# Editing a nanobody against a fungal phosphatase

A largely helical protein surface that mixes oily and polar side chains poses a chemical problem. A binder gains by covering the oily ones, but every polar group it buries gives up water and needs a new partner. Here that surface belongs to a protein-tyrosine phosphatase from Mucoromycota, and the binder is a nanobody.

Target sequence, possibly a single domain: MSASWSPSPLIPPFRFGTVEHEVYRGAYPKQRNLRYLKRLKLKTILSLIPDAPDAIFQGFCAQQGIRSIHLPVDKVKDNVPLTYNRAVEAVQVIIDQENLPIYIHCLDGASVTGLVVCCLRKLQTWSVPSAMGEFLR

Starting nanobody: QVQLVESGGGLVQPGGSLRLSCAASGFTSPPLAMNWYRQVPGQGLEWVTSILLGGRAYYADSVKGRFTVSRDNPKSTVSLQMNSLKPEDTGVYYCMALGGILSLDPHWGQGTQVTVSS

In silico complex, binder last:
Amino acid sequence: MSASWSPSPLIPPFRFGTVEHEVYRGAYPKQRNLRYLKRLKLKTILSLIPDAPDAIFQGFCAQQGIRSIHLPVDKVKDNVPLTYNRAVEAVQVIIDQENLPIYIHCLDGASVTGLVVCCLRKLQTWSVPSAMGEFLR
Amino acid sequence: QVQLVESGGGLVQPGGSLRLSCAASGFTSPPLAMNWYRQVPGQGLEWVTSILLGGRAYYADSVKGRFTVSRDNPKSTVSLQMNSLKPEDTGVYYCMALGGILSLDPHWGQGTQVTVSS
């Protein structure tokens, strides 16, 4: 088939999105997503998952010079206080410009990652209205 | 039950200084941010300064260089040193904590009056 000569498409991680300039979110990346992530020229990948990222993922980070940060979170939803504390730690990583560009993820790219984004938006709304401009400049 | 109690307000002449304190209690973890807002006569609520959990501080342009915020997480207090006070700094100063429980809602203190007048 002539289609076999085409380059493979770039496949973003499930629920991939841009939170803001140089801040990206999504699910735990599969091997097929790594070419897409490479194009983002990431400095940091922040993993909010129960166990350390797998060897393929860590090898990718090492090859690309990407800092891999793991903030362990529990799979069990009844550990909400731990998950909130990790979300606070994640926000502190995101607002440090030395870590940008950054990819933030959990397993499914929804619940835990969504909480992190919610925390960031609350901070921007109430606590540092001009900070993102100053932070990003 | 979360509580924020401001203190240190008062009457001061232009060019003077005041130090405000905010004592926080009832939080299950340190808030993401501790904030000072003020209600200036004839205006709405105005953001003054924030200090994040890691100690990084941000200031409104109108107070930069004159105000310094600090945070003592072990004592659950935040302070605002206000120098070179002007009549336009007159208002009710509110401490606000963002987070620190399982909700992301702001938690407000009762306010303390600052009056800058001859």

All structures and outcomes here are computed, so read every effect on binding as a prediction. Numbering runs sequentially along each chain, without an antibody scheme, and the nanobody's binding loops are called CDR1, CDR2 and CDR3. Every edit is made to the nanobody. Each design is built on and compared with the working design, the best so far, and its edits are dropped unless it takes over that role.

## S50T/L104V

What would you expect S50T/L104V to do to binding strength?

Prediction: Probably weaken it greatly.

In the starting nanobody, Ser50 in CDR2 hydrogen-bonds to the backbone of target Ser127, while Leu104 in CDR3 lies against target Tyr84, Cys119 and Lys122. The variant has no reliable modelled pose. Threonine may crowd the hydrogen bond, or valine may be too short to reach the helices.

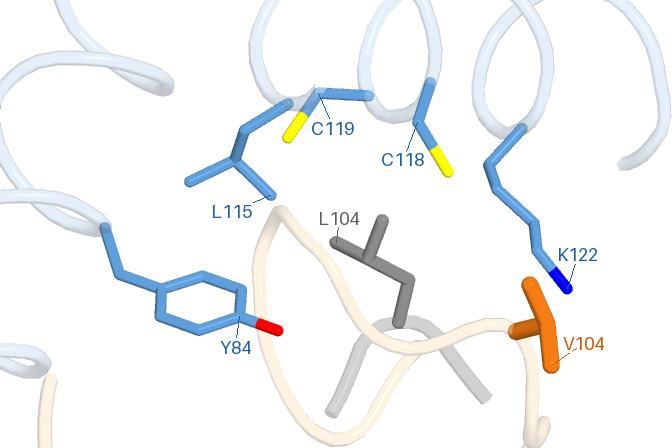
L104V laid onto the earlier pose near target Tyr84, Cys119 and Lys122, with the old side chain gray, the new one orange and the target's residues blue. The close-ups each come from a single predicted structure, whose polar contacts are dashed; the description keeps to bonds found in a majority of the models.

## L98H/P106R

Is L98H/P106R an upgrade?

Prediction: No, a large downgrade.

Both CDR3 residues normally rest against target Trp126, and Leu98 also meets target Leu123. With histidine and arginine, the binder's placement becomes uncertain. Polar groups plausibly make a poor cover for this oily patch.

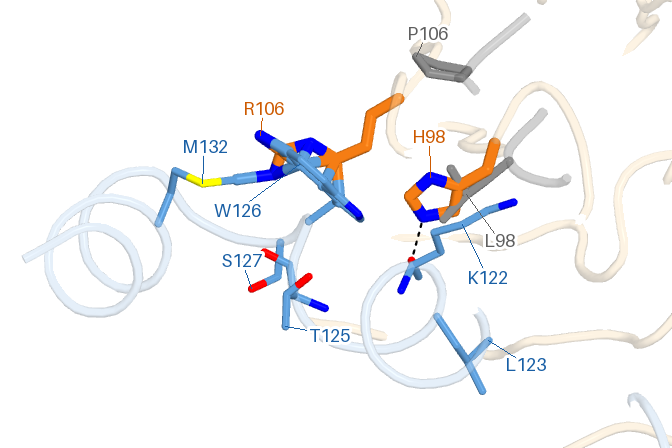
L98H/P106R near target Lys122, Leu123 and Trp126.

## S29D/L98Y

Would S29D/L98Y be preferred over the working design for engaging the target?

Prediction: No, the working design binds far better.

Ser29 in CDR1 only grazes target Asn85, whereas Leu98 sits against target Leu123 and Trp126. No dependable pose emerges. A tyrosine ring may not fit leucine's space, though the new charge at 29 could also contribute.

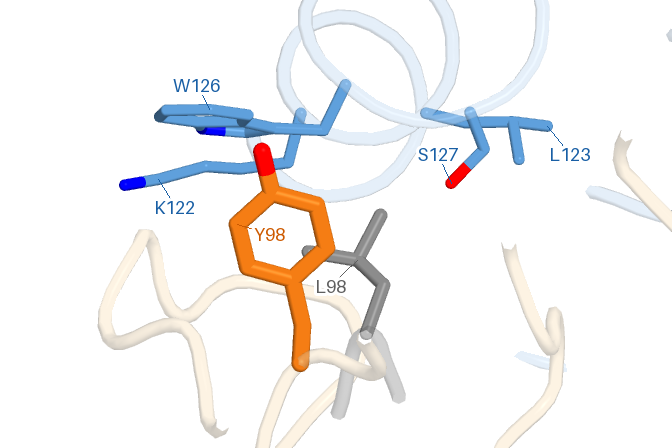
L98Y laid onto the earlier pose beside target Leu123 and Trp126.

## A33Y/L98F

Does binding rise after A33Y/L98F?

Prediction: No, it falls sharply.

Ala33 in CDR1 lightly brushes target Leu123 and Ser127, next to the patch Leu98 covers. The variant finds no convincing placement. Phenylalanine keeps position 98 hydrophobic, but adding two rings so close together may overfill the interface.

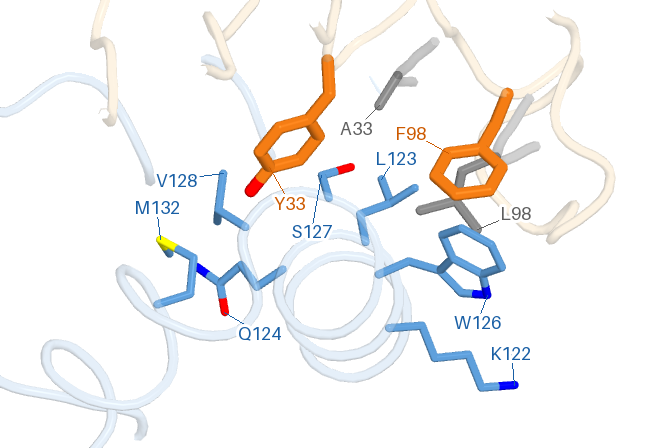
A33Y/L98F near target Leu123, Trp126 and Ser127.

## A33Y/D105E

What is the net effect of A33Y/D105E on binding?

Prediction: A large net loss.

Asp105 in CDR3 has only glancing contact with target Lys122, and glutamate preserves its charge. Even with Leu98 intact, the pose is uncertain. Suspicion falls on Tyr33: alanine's light contact need not mean there is room for a ring.

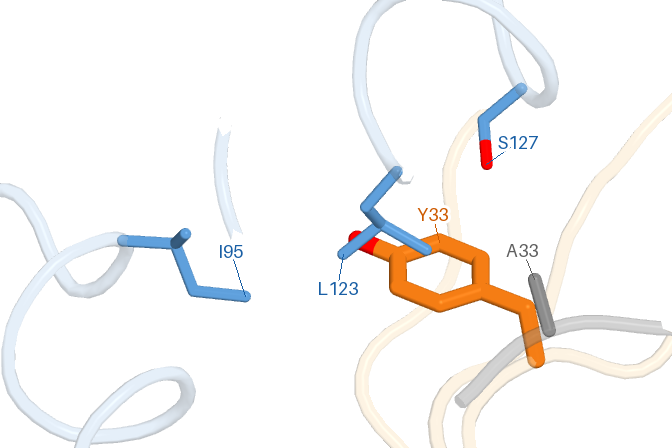
A33Y near target Leu123 and Ser127.

## S29E/N35S

How does affinity change with S29E/N35S?

Prediction: Affinity falls.

Asn35 in CDR1 hydrogen-bonds to target Ser127, and the shorter serine may not span that gap. Glu29 also adds charge near target Asn85. Without a trustworthy pose, the effects cannot be separated.

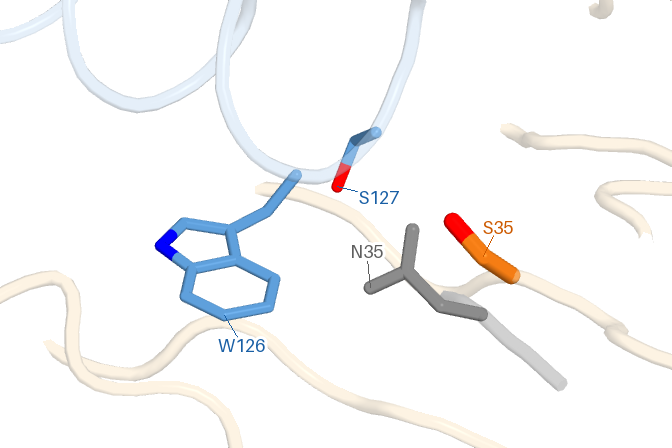
N35S beside target Trp126 and Ser127.

## L32Y/Y58E

What is L32Y/Y58E likely to do to binding?

Prediction: Probably weaken it considerably.

Leu32 in CDR1 contacts target Val88, and Tyr58 in CDR2 contacts target Val128. The edits bring a bulky ring to one valine and a charge to the other. Either could explain why the variant has no clear binding position.

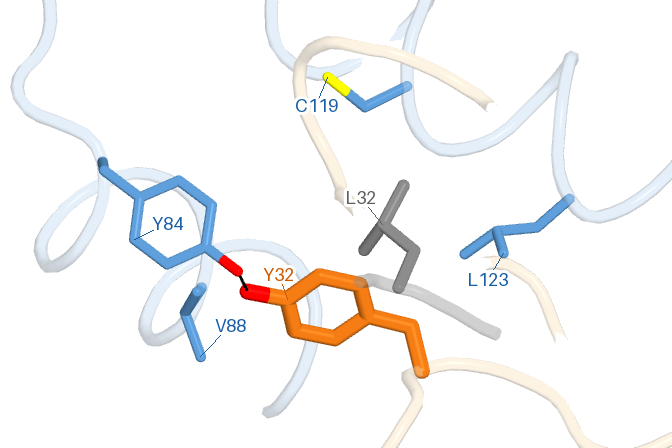
L32Y among target Tyr84, Val88, Cys119 and Leu123.

## L52Q/L102T

Does L52Q/L102T count as an upgrade?

Prediction: No, a major downgrade.

Leu52 in CDR2 covers target Leu123, while Leu102 in CDR3 leans on target Pro81 and Tyr84. Both replacements are polar and probably gain less from burial there. The modelled complex is no longer reliable.

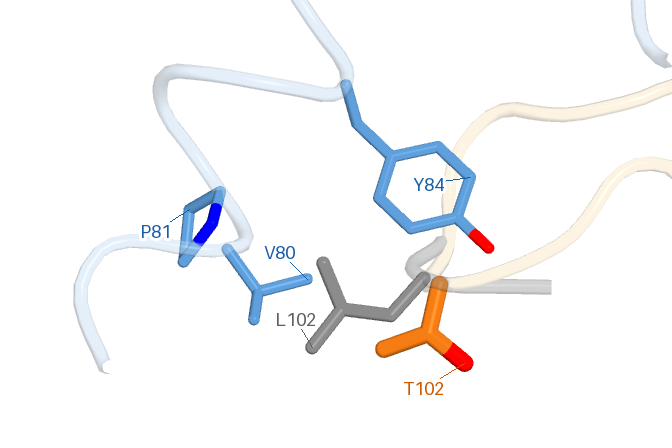
L102T laid onto the earlier pose near target Pro81 and Tyr84.

## A33P/Y58F

Would A33P/Y58F engage the target better than the working design?

Prediction: No, the working design binds much better.

Phenylalanine keeps the ring that meets target Val128 and loses only a hydroxyl. Proline, near target Leu123 and Ser127, removes a backbone NH and restricts CDR1's shape. It looks the more disruptive edit, but no credible pose is available to check this.

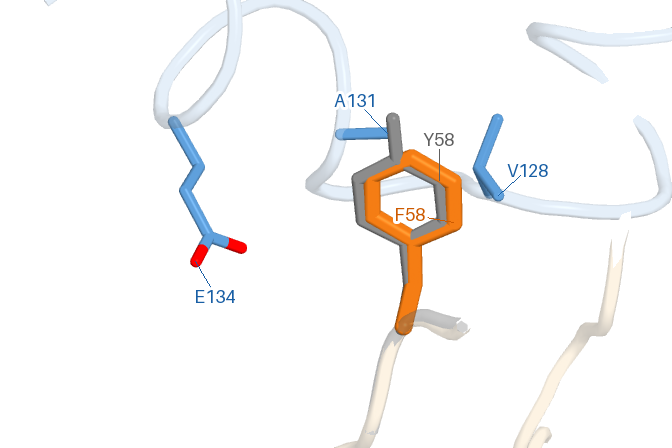
Y58F laid onto the earlier pose near target Val128, Ala131 and Glu134.

## L98V/P106L

Will binding rise with L98V/P106L?

Prediction: No, it drops steeply.

Both positions facing target Trp126 stay hydrophobic, yet the variant has no well-defined pose. Valine shortens the reach at 98, and leucine removes proline's backbone constraint at 106. Oiliness alone seems insufficient here.

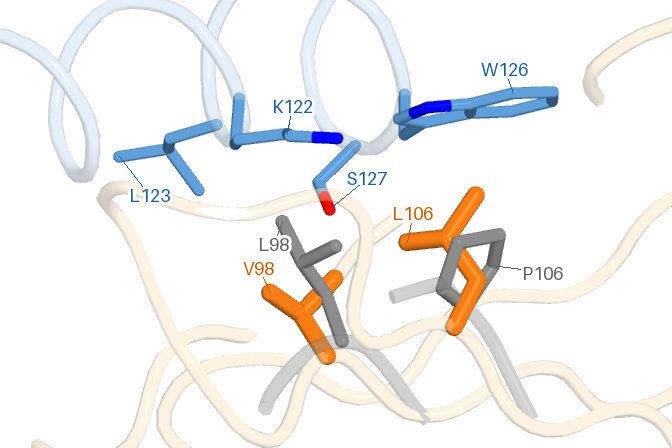
L98V/P106L laid onto the earlier pose near target Leu123 and Trp126.

## S50L/L102F

What net effect does S50L/L102F have on binding?

Prediction: A heavy net loss.

Leucine cannot make Ser50's hydrogen bond to the target Ser127 backbone, and phenylalanine adds bulk where Leu102 meets target Pro81 and Tyr84. The placement is again doubtful. As with threonine and valine earlier, the replacements may simply be the wrong shape.

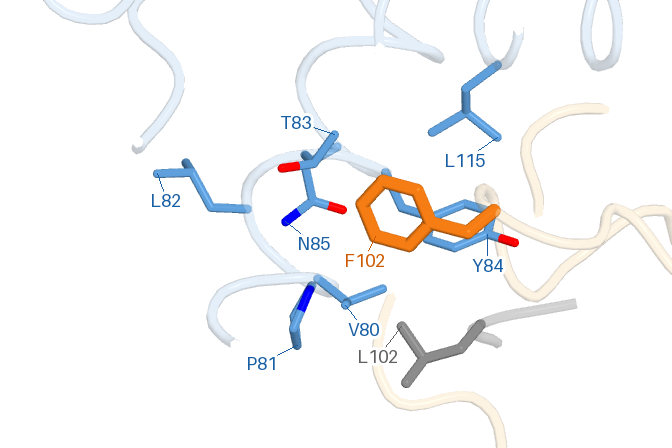
L102F laid onto the earlier pose near target Pro81 and Tyr84.

## L52P/P106L

What happens to affinity with L52P/P106L?

Prediction: Affinity falls a long way.

The edits alter Leu52's contact with target Leu123 and Pro106's with target Trp126, and no secure pose results. Adding a proline to CDR2 and removing one from CDR3 could reshape both loops.

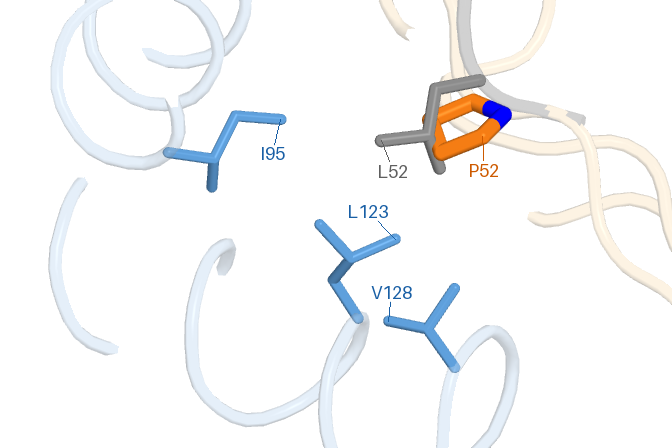
L52P laid onto the earlier pose near target Ile95, Leu123 and Val128.

## L53F/R56K

What would you expect from L53F/R56K?

Prediction: Probably much stronger binding.

In CDR2, Leu53 lies against target Gln92, whereas Phe53 settles against target Val88. Arg56 skims target Ile95 and Phe135, and Lys56 skims only Ile95. Binder Leu32 also gains contact with target Cys119. The broad ring may cover the hydrophobic helix face better, although its effect is not isolated. This becomes the working design.

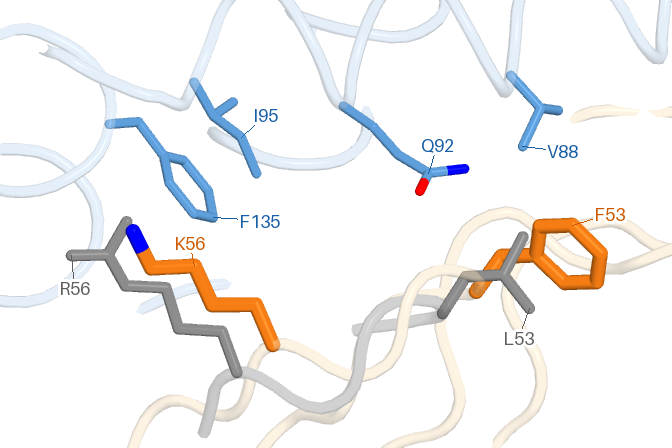
L53F/R56K near target Val88, Gln92, Ile95 and Phe135.

## S29K/F53K

Is S29K/F53K an upgrade?

Prediction: No, a severe downgrade.

Ser29 touches target Tyr84 in the working design, but Lys29 makes no lasting contact. Lys53 gives up target Val88 and only grazes target Gln92. Binder Leu32 and Leu104 lose target Cys119 and Cys118, respectively. Binder Asp105 gains a salt bridge to target Lys122, and binder Tyr37 gains packing against target Trp126, but these apparently cannot repay the lost hydrophobic contact.

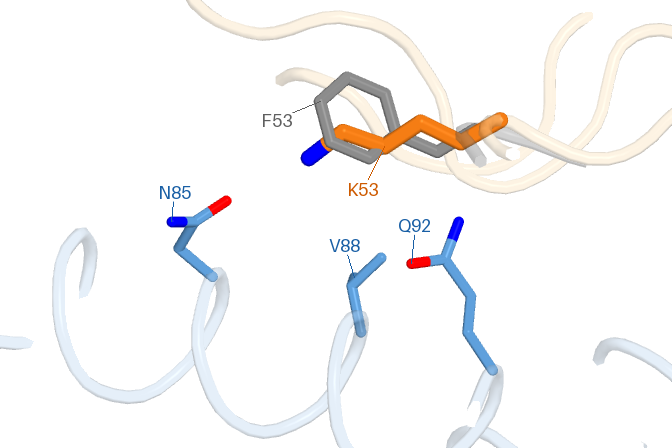
F53K near target Asn85, Val88 and Gln92.

## A33S/S103D

Would A33S/S103D be preferred over the working design?

Prediction: Yes, it binds better.

Where Ala33 only brushed target Leu123, Ser33 hydrogen-bonds to target Ser127. In CDR3, Asp103 keeps the backbone hydrogen bond that Ser103 made to target Tyr84, while binder Gly100 loses its own. Serine plausibly helps by adding a polar partner with little bulk, though aspartate may contribute too. Both edits join the working design.

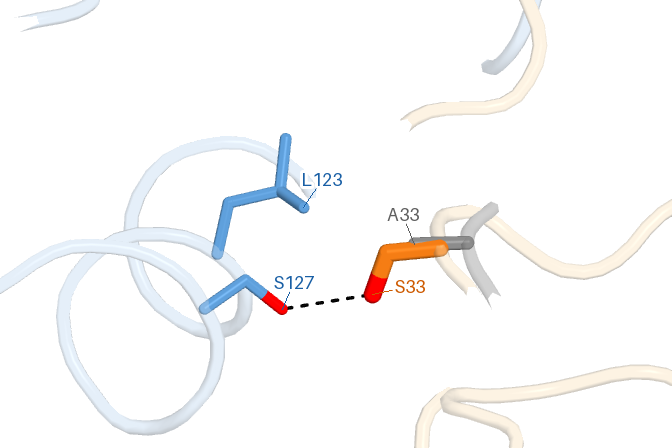
A33S beside target Leu123 and Ser127.

## Y59N/P106L

Does Y59N/P106L raise binding?

Prediction: No, binding falls markedly.

Position 59 in CDR2 has no persistent target contact before or after, and Leu106 still meets target Trp126. Elsewhere, binder Leu32 loses target Leu123, binder Leu102 loses target Pro81, and binder Gly54 loses its backbone hydrogen bond to target Gln92. New contacts join binder Tyr58 to target Ile95, and binder Ile101 to target Tyr84 and Leu115. The local contacts do not explain the loss, but these wider shifts suggest altered loop positions.

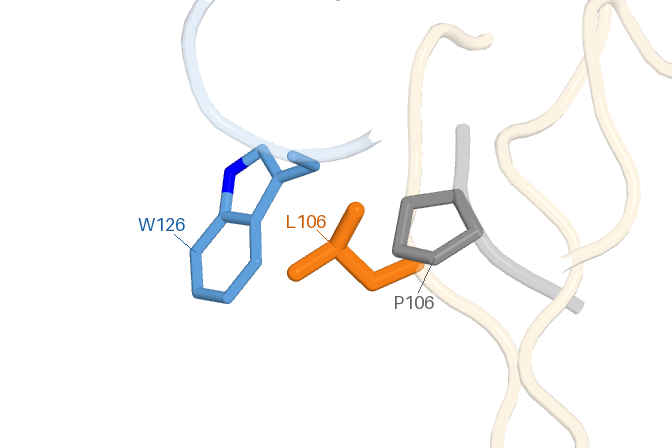
P106L beside target Trp126.

## S33D/G54D

What is the net effect of S33D/G54D?

Prediction: A large net loss in binding.

Ser33 hydrogen-bonds to target Ser127, and the backbone of Gly54 in CDR2 bonds to target Gln92. With aspartate at both, no reliable pose remains. Burying a charge at 33 is probably costly, and the turn at 54 may need glycine's flexibility.

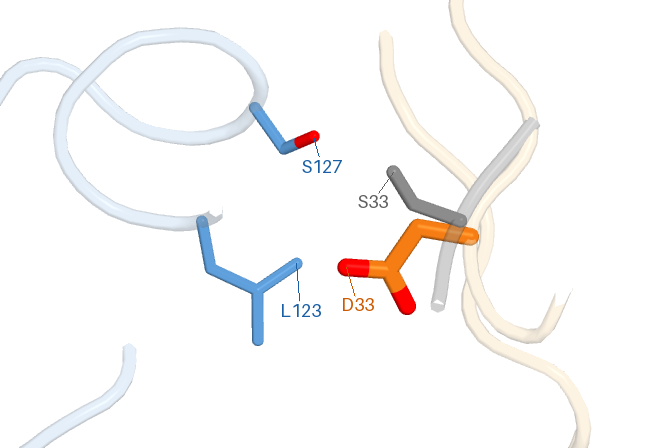
S33D laid onto the earlier pose near target Leu123 and Ser127.

## L32I/Y58A

How does affinity respond to L32I/Y58A?

Prediction: Affinity falls.

Ile32 keeps Leu32's contacts with target Cys119 and Leu123 but loses target Val88. Ala58 keeps Tyr58's contacts with target Glu134 and Phe135 but trades target Val128 for Ala131. Binder Trp47 gains target Val128 and Ala131, and binder Leu52 gains target Phe135. Meanwhile, binder Ser33 and Asn35 lose their hydrogen bonds to target Ser127, as does binder Tyr37 to the target Trp126 backbone. The binder seems to shift, gaining packing at the expense of polar anchors.

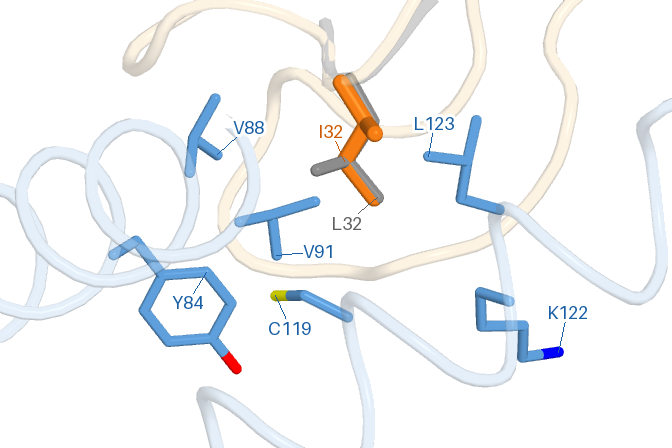
L32I among target Val88, Cys119 and Leu123.

## The final design

The best design overall carries A33S/L53F/R56K/S103D. It is predicted to bind far better than the starting nanobody, with a confidently modelled interface.

Final sequence: QVQLVESGGGLVQPGGSLRLSCAASGFTSPPLSMNWYRQVPGQGLEWVTSILFGGKAYYADSVKGRFTVSRDNPKSTVSLQMNSLKPEDTGVYYCMALGGILDLDPHWGQGTQVTVSS

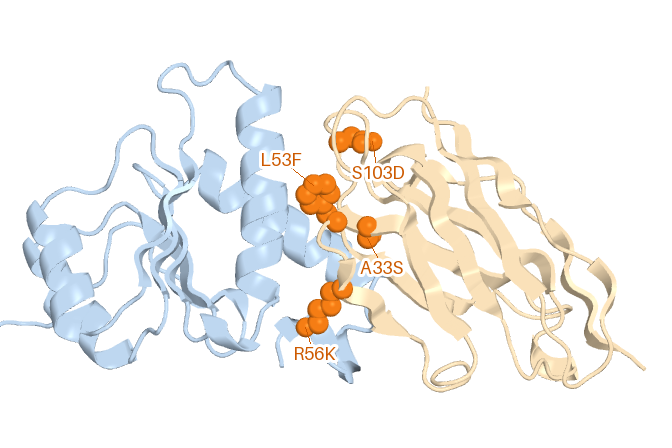
The whole final complex, with the target pale blue, the binder pale orange and the side chains that differ from the start as orange spheres.

## What this target wants from a binder

The predictions favor a closely fitted hydrophobic cover for the target's helices. Binder Met96, Leu98, Pro106 and Trp108 surround target Trp126, and binder Leu32, Leu52 and Leu98 cover target Leu123. Binder Leu102 and Leu104 meet target Tyr84. Aromatic rings suit binder position 53, against target Val88 and Gln92, and position 58, against target Val128, Glu134 and Phe135.

They also favor compact, neutral hydrogen-bonding groups around target Ser127, supplied by binder Ser33, Asn35 and Ser50. Framework Tyr37 bonds to the neighboring target Trp126 backbone, while the backbones of binder Gly54 and Asp103 reach target Gln92 and Tyr84.

The predictions argue against a ring, proline or charge at binder position 33, against charge at 29, 53 or 54, and against replacing Pro106 or the leucines at 32, 52, 98, 102 and 104, even with other hydrophobic residues. Because the edits come in pairs, these are patterns and do not establish any single edit's effect.